# Fitting a helical minibinder to a cofilin-like protein

How does a small protein grip a surface that mixes positive charge with oily side chains? On this cofilin-like protein from Branchiostoma, the largely helical site sets lysines among methionines, serines and an isoleucine. A partner must cover nonpolar surface while compensating polar groups for the water they lose.

Target sequence: MASGIKVTDEVVTAYDEVKQKHKFKYVTFKVSNCDTKIIVEDKVKESTWEEFQASFPKDGARWSVYDFDYKNKEGQDRNKLILVKWCPDTIKIKAKMMHSSSSHALKKTCPGVVIQASDRDELNFDEVRDKILQTSQ

Starting binder, 70 residues: GNAERMSRLRIEIAYLEREIRTQKEVLRELQRMLRHPPGGMRRMLQRLLAMAQANLRIVQADLRRVKRMQ

Predicted structure:
């Protein structure tokens, strides 16, 4: 039986445009209105972390791939892709379920350090940076 | 190094454990709604429950796999 949720080729292309081509600071994905596939919602060329943090809607679930700049423990400039899984607690059960069931395939397609958030406080810059530092050299 | 690898595994486990908690909450709410379904919603809720149960099994299997990698 079909899974009902497919990661589209445009998602793969958008991921590459962040990771390999450095065309965008971040891209955002969502489940399509028919609940059949994961599609690209936005591609953003330049952004601060605070603008990115503010971009997530209170009434919908999203994923984003963000090219996170940081300084490592030696003070050297580094970057790392993060995969943000955004899912507010207050959205409808069907939306939560579709978002969660799609995340397995998306994580395989868009590898990165995963950050889960149900509100903007979970996207605190210092906490995200600290997680990246724990997992990266 | 090995310390970073173990940190990545711990973070993956925490991710999966949070997913399992969230999906169990979704299942409990769907089961509650199915005790007294709003008019016309029974079949849709039954399909969502089946999908949520299947997803939970996938995430639980992933958690077992990742824990074996420790």
């Amino acid at each position: 039986m079909a899974s009902g949720i497919k990661v589209t080729d445009e998602v793969v292309t958008a991921y590459d445009e962040v990771k390999q081509k450095h065309k965008f600071k971040y891209v955002t994905f969502k489940v399509s209105n028919c609940d059949t596939k994961i599609i690209v919602e936005d591609k953003v060329k330049e952004s601060t972390w605070e603008e990115f943090q503010a971009s997530f809607p209170k009434d919908g679930a999203r994923w984003s791939v963000y090219d996170f700049d940081y300084k490592n423990k030696e003070g050297q400039d580094r970057n790392k892709l993060i995969l943000v899984k955004w899912c507010p607690d207050t959205i409808k059960i069907k939306a939560k379920m579709m978002h969660s069931s799609s995340s397995h395939a998306l994580k395989k397609t868009c590898p990165g350090v995963v950050i889960q958030a149900s509100d903007r406080d979970e996207l605190n810059f210092d906490e995200v940076r600290d997680k990246i530092l724990q997992t990266s050299q | 190094g090995n310390a970073e690898r173990m940190s990545r595994l711990r973070i993956e486990i925490a991710y999966l454990e949070r997913e399992i908690r969230t999906q169990k909450e979704v299942l409990r709410e769907l089961q509650r709604m199915l005790r007294h379904p709003p008019g016309g919603m029974r079949r849709m809720l039954q399909r969502l429950l089946a999908m949520a149960q299947a997803n939970l099994r996938i995430v639980q299997a992933d958690l077992r796999r990742v824990k074996r990698m420790q």

All structures and effects here come from computed models of the complex, not from measurement. The binder meets the site with two helices. Each variant is built from, and compared with, the best design so far, called the reference.

## Along the first helix

Q: Is the S7R variant predicted to improve on the starting reference?

A: No, it is a large step backward. Binder S7 hydrogen-bonds to the backbone of target Q134, whereas arginine only rests against that residue. The binder also loses contacts from E4 and R8 to target T135 and from I11 to target K131, suggesting that the disturbance spreads along the helix.

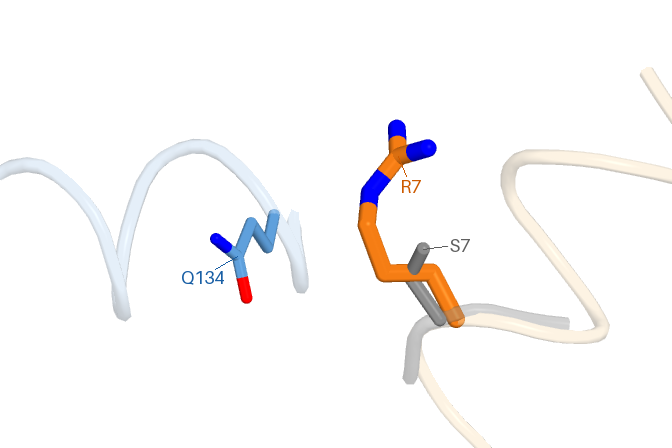
S7R beside target Q134, with the old binder overlaid on the new pose, the old side chain gray, the new one orange and target residues blue. Each close-up shows one of several predicted models, with close polar atoms joined by dashes; some don't hold up in repeat predictions, and the text doesn't count them.

Q: Does E25R improve predicted recognition of the target?

A: No, recognition is essentially unaffected. Neither side chain keeps a lasting contact with the target, which probably explains why the charge reversal is tolerated.

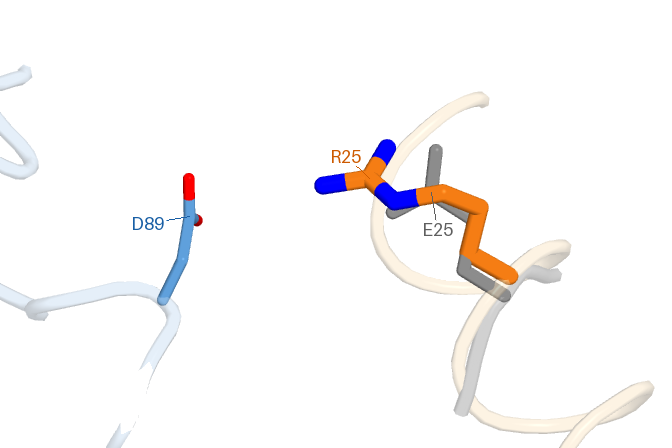
E25R, shown with target D89.

Q: Is Y15D expected to bind more strongly or more weakly than the reference?

A: More weakly. The tyrosine lies against target K85, K107, V114 and Q116. Aspartate trades that packing for salt bridges to both lysines, while binder E12 loses its own bridge to K107. In this pose, the new charge pairs apparently fail to repay those losses.

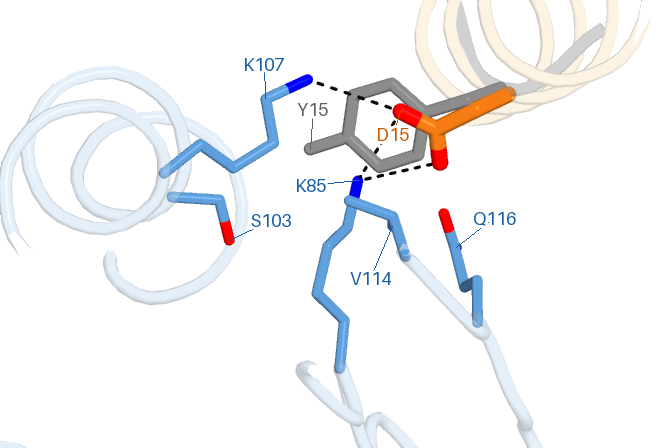
Y15D among target K85, K107, V114 and Q116.

Q: Is E4K predicted to be affinity-enhancing, affinity-reducing or affinity-neutral?

A: Neutral. Glutamate touches target T135 and Q137. Lysine keeps the T135 contact and hydrogen-bonds to the target backbone at L133 and S136, but also approaches the target's positive K73. Gain and cost may cancel.

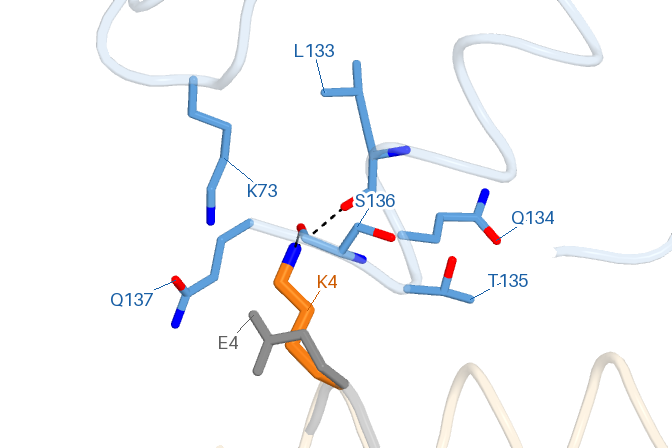
E4K near target K73, L133, T135, S136 and Q137.

Q: Would you expect R10A to improve on the reference?

A: No, the two are predicted to be roughly equal. Position 10 has no persistent partner on the target before or after, so trimming it removes little from the interface.

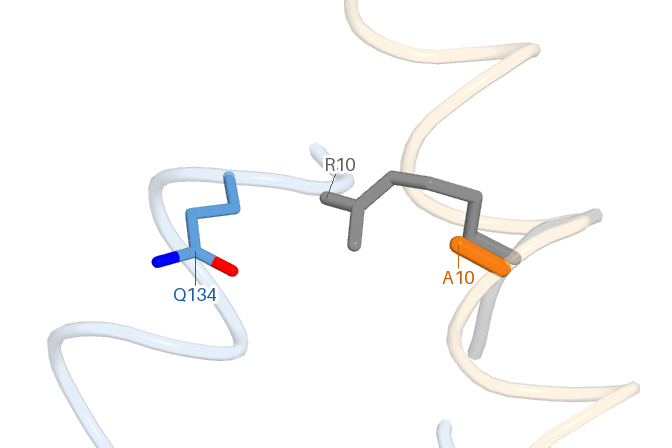
R10A, shown with target Q134.

## Both ends of the contact face

Q: Does S7R+L27I give better modelled recognition?

A: No, recognition worsens greatly. The binder shifts, and its R7 sits near the like charge of target K73, without the serine's bond to Q134. Binder V26 also leaves target I93. Position 27 makes no stable contact with either side chain, and S7R alone already produces a large loss.

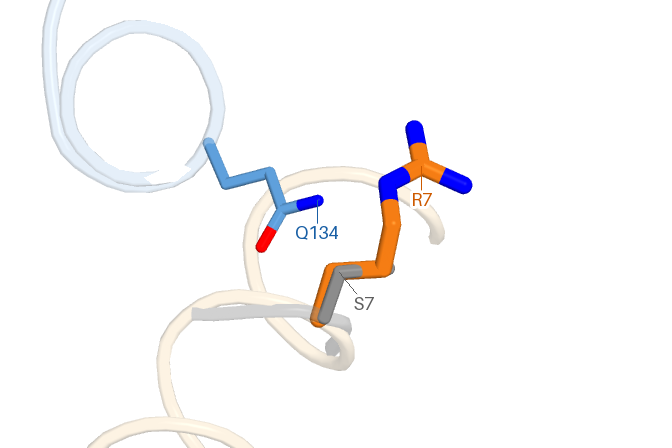
S7R from S7R+L27I beside target Q134, with the old binder overlaid on the new pose.

Q: Is S7R+L30V predicted to be a stronger or weaker binder than the reference?

A: Weaker. The pose shifts, with binder R7 retaining a backbone bond to target Q134 while binder E4 and R8 lose target T135. Position 30 moves from target I93 to M97. The setback is smaller than with S7R alone, hinting that valine helps in this setting.

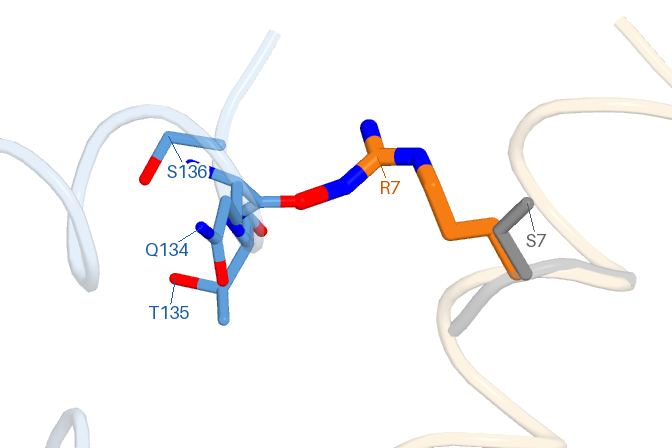
S7R from S7R+L30V near target Q134, T135 and S136, with the old binder overlaid on the new pose.

Q: How would you categorise the predicted effect of V26Y+D62Q on affinity?

A: Sharply affinity-reducing. In the reference, binder V26 rests on target I93 and binder D62 hydrogen-bonds to target H104. The variant cannot be placed reliably on the target. Crowding by tyrosine and removal of a negative charge are both plausible causes, and this pair cannot separate them.

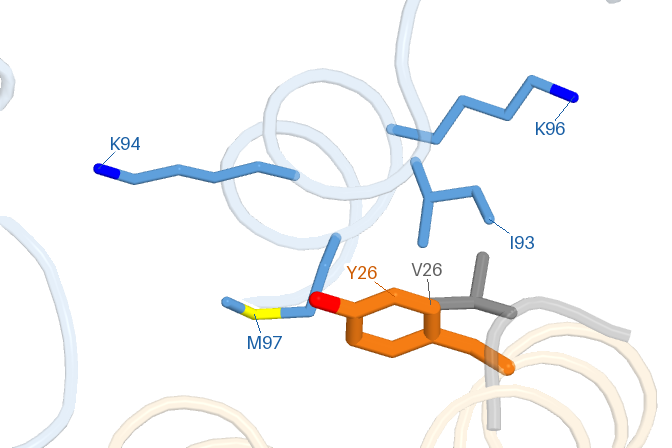
V26Y from V26Y+D62Q, with target I93, K94, K96 and M97.

Q: Is A3E a predicted improvement on the reference?

A: No, it is roughly equal. Alanine has no regular target contact, and glutamate only grazes target Q134, so this position appears peripheral.

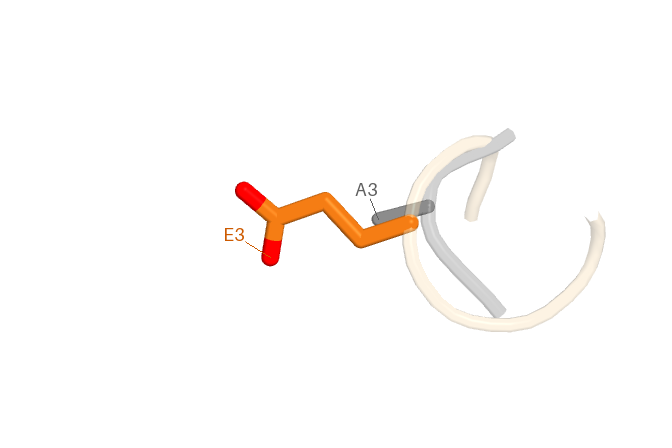
A3E, with no target residue close enough to draw.

## The middle of the interface and its flanks

Q: Does Y15F confer better recognition in the prediction?

A: No, recognition stays about the same. Phenylalanine lies against target K85, K107, V114 and Q116 just as tyrosine does. The hydroxyl seems dispensable in this pose.

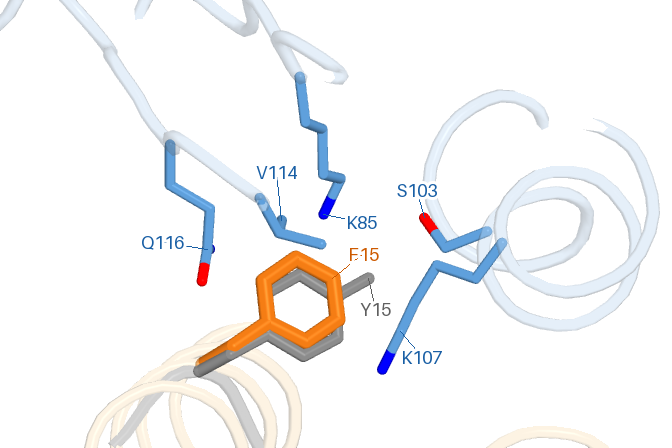
Y15F among target K85, K107, V114 and Q116.

Q: Is S7R+A52G computed to bind more strongly or more weakly?

A: More strongly, and it becomes the reference. The binder settles into a different pose, with R7 bonding to the backbone of target T135 as binder E4 and R8 let go of that residue. Binder Y15 gains packing and a hydrogen bond with target H104, and binder T22 bonds to target Q116.

Since S7R alone fares so poorly, A52G makes the difference when arginine is present. Yet alanine and glycine both merely brush target M97, so their contacts do not explain it. Removing the methyl group may let the helices sit differently.

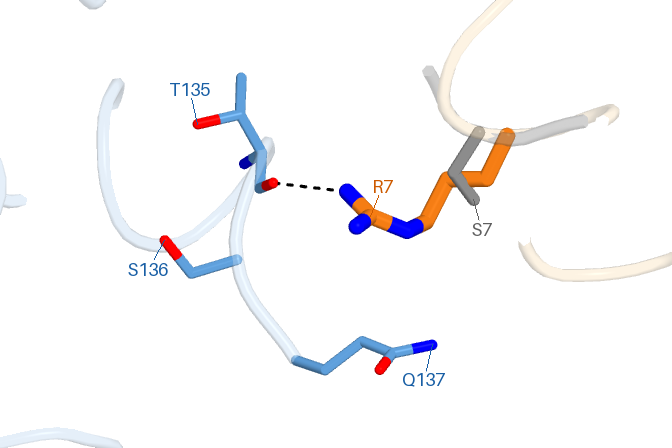
S7R from S7R+A52G near target T135, S136 and Q137, with the old binder overlaid on the new pose.

Q: Added to S7R+A52G, does E12Y+E29R enhance, reduce or preserve predicted affinity?

A: It reduces it greatly. Binder E12 and E29 form salt bridges with target K107 and K96 respectively. Y12 only skims the target, while R29 keeps its packing on target I93 but brings positive charge next to K96. Lost charge pairing is a likely cause, though each change's share is unknown.

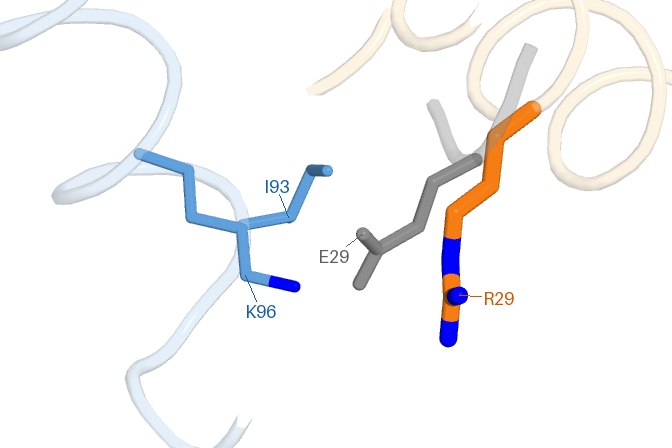
E29R from E12Y+E29R, beside target I93 and K96.

Q: Is E29I+M51L predicted to improve on the reference?

A: No, it falls far behind. Binder I29 still touches target I93 but cannot form the bridge to K96. Binder L51 keeps the methionine's contacts with target S3 and M98 and adds S101. Farther away, the binder's R7 and Y15 lose their hydrogen bonds. The missing bridge is a suspect, but neither change is isolated.

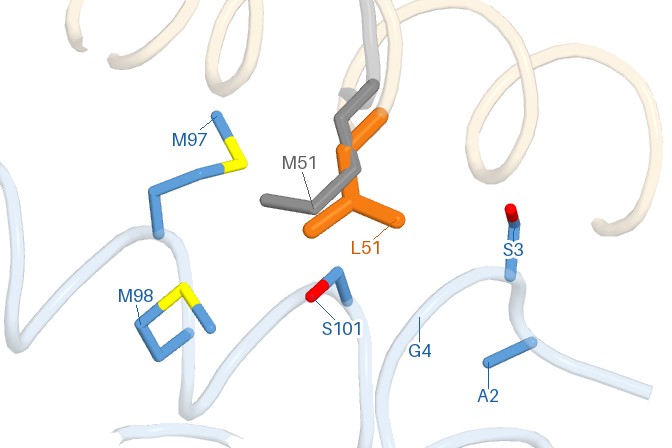
M51L from E29I+M51L, near target S3, M97, M98 and S101.

Q: Does Y15F+L30H improve computed recognition?

A: No, recognition is much worse, and no dependable pose emerges. Phenylalanine cannot make the hydrogen bond that binder Y15 now offers target H104. Histidine puts a polar ring where binder L30 meets the nonpolar I93 and M97 of the target. Y15F was tolerated in a different pose, so either change could contribute here.

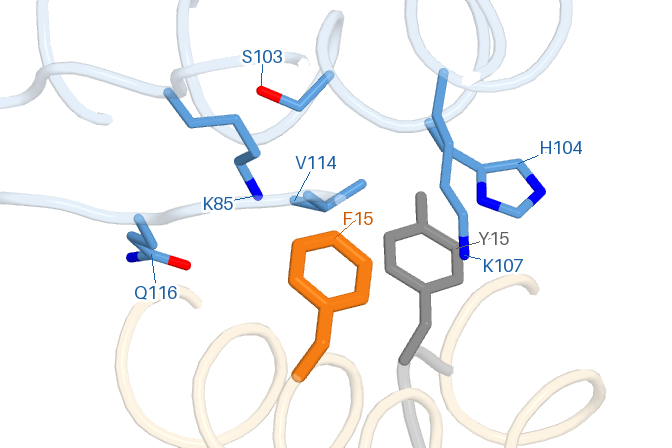
Y15F from Y15F+L30H, with target K85, H104, K107 and V114.

Q: Is L30V a stronger or weaker predicted binder than the reference?

A: Stronger, and the change is carried forward with S7R+A52G. Leucine touches target I93 and M97, while the shorter valine touches only I93. Binder Q23 gains a hydrogen bond to target S100 and binder E19 packs against target K85, although binder N55 loses a backbone bond to target S101. A smaller nonpolar residue may let the middle of the helix sit closer.

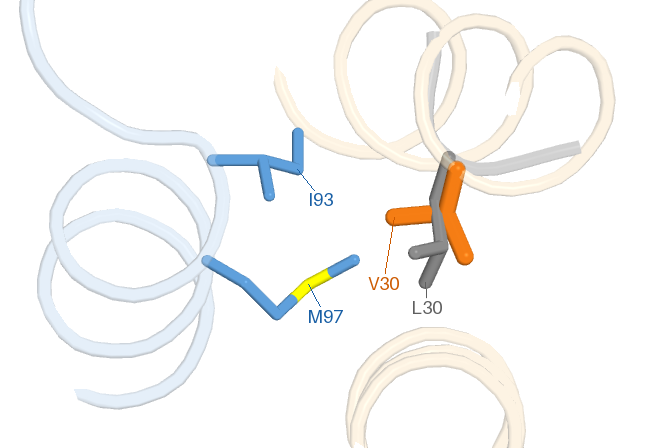
L30V beside target I93 and M97.

## The polar contacts of the first helix

Q: With S7R+L30V+A52G as the reference, how would you categorise R7N?

A: As affinity-neutral in the prediction. Asparagine gives up the arginine's backbone bond to target T135 and scarcely reaches that residue, so the bond appears to contribute little.

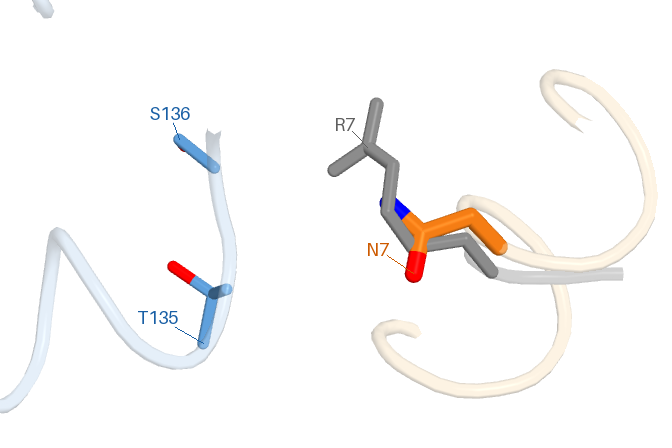
R7N near target T135 and S136.

Q: Is Y15E predicted to be an improvement?

A: No, it comes out roughly level. Glutamate keeps contact with target V114 but loses H104 and K107. Binder E19 leaves target K85 to engage both of those residues, while binder E12 loses its bridge to K107. This rearrangement may compensate for the ring, in a way the shorter aspartate did not allow in the starting pose.

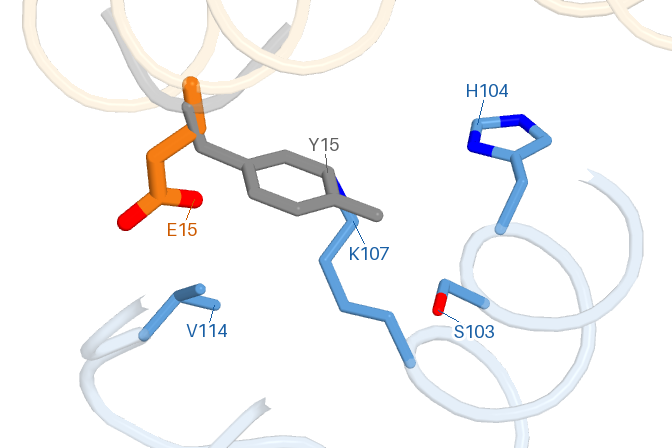
Y15E among target S103, H104, K107 and V114.

Q: Does E29Y confer improved recognition in the model?

A: No, recognition worsens sharply. Tyrosine preserves packing against target I93 but loses the salt bridge to K96, and binder Y15 parts from target H104. This single change supports the inference that the negative charge at position 29 matters.

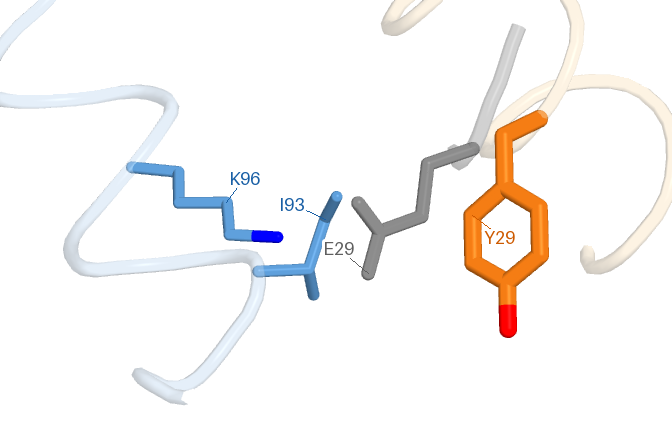
E29Y beside target I93 and K96.

Q: Is E19Q expected to bind more strongly or more weakly?

A: Neither; it is about on par. Glutamine still lies against target K85 and replaces the salt bridge with hydrogen bonds to K85 and Q116. Here a neutral polar group apparently serves as well as a charge.

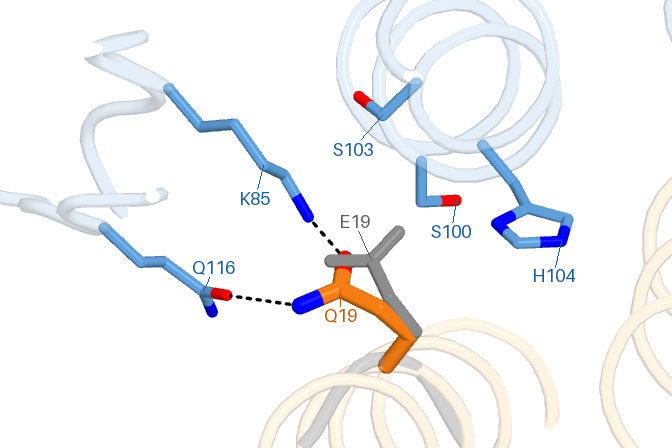
E19Q near target K85, S100, H104 and Q116.

## The whole interface

The best design overall is S7R+L30V+A52G. It is predicted to bind far better than the start, and its interface is modelled with confidence.

Final sequence: GNAERMRRLRIEIAYLEREIRTQKEVLREVQRMLRHPPGGMRRMLQRLLAMGQANLRIVQADLRRVKRMQ

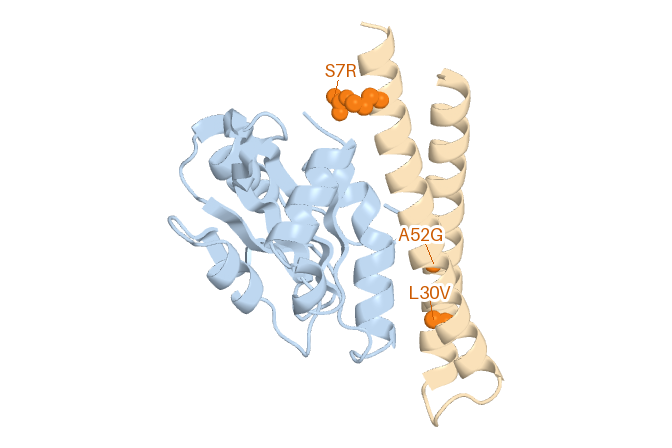
The final complex, with the target pale blue, the binder pale orange and the side chains that differ from the start as orange spheres.

The predictions favor nonpolar binder residues around target I93 and M97, supplied by V26, L27, V30, M33 and L48, with valine preferred to leucine at 30. Beside that patch they favor glutamate at binder position 29, paired with target K96; every variant that replaces it fares far worse. They also favor glycine at 52, tested only in designs that also change position 7.

Across the polar part of the site, the favored design pairs binder E12 with target K107, T22 with Q116, Q23 with S100 and S101, and D62 with H104 and K108, though their separate contributions are untested. Binder position 19 accepts glutamate or glutamine opposite target K85. In the final design, position 15 accepts tyrosine or glutamate, and position 7 arginine or asparagine.

The predictions disfavor arginine at 7 without glycine at 52, aspartate at 15 in the starting pose, and the combinations V26Y+D62Q and Y15F+L30H. Overall, they favor compact nonpolar packing bordered by acidic or polar partners for the target's lysines, with each side chain judged in the pose that the whole binder adopts.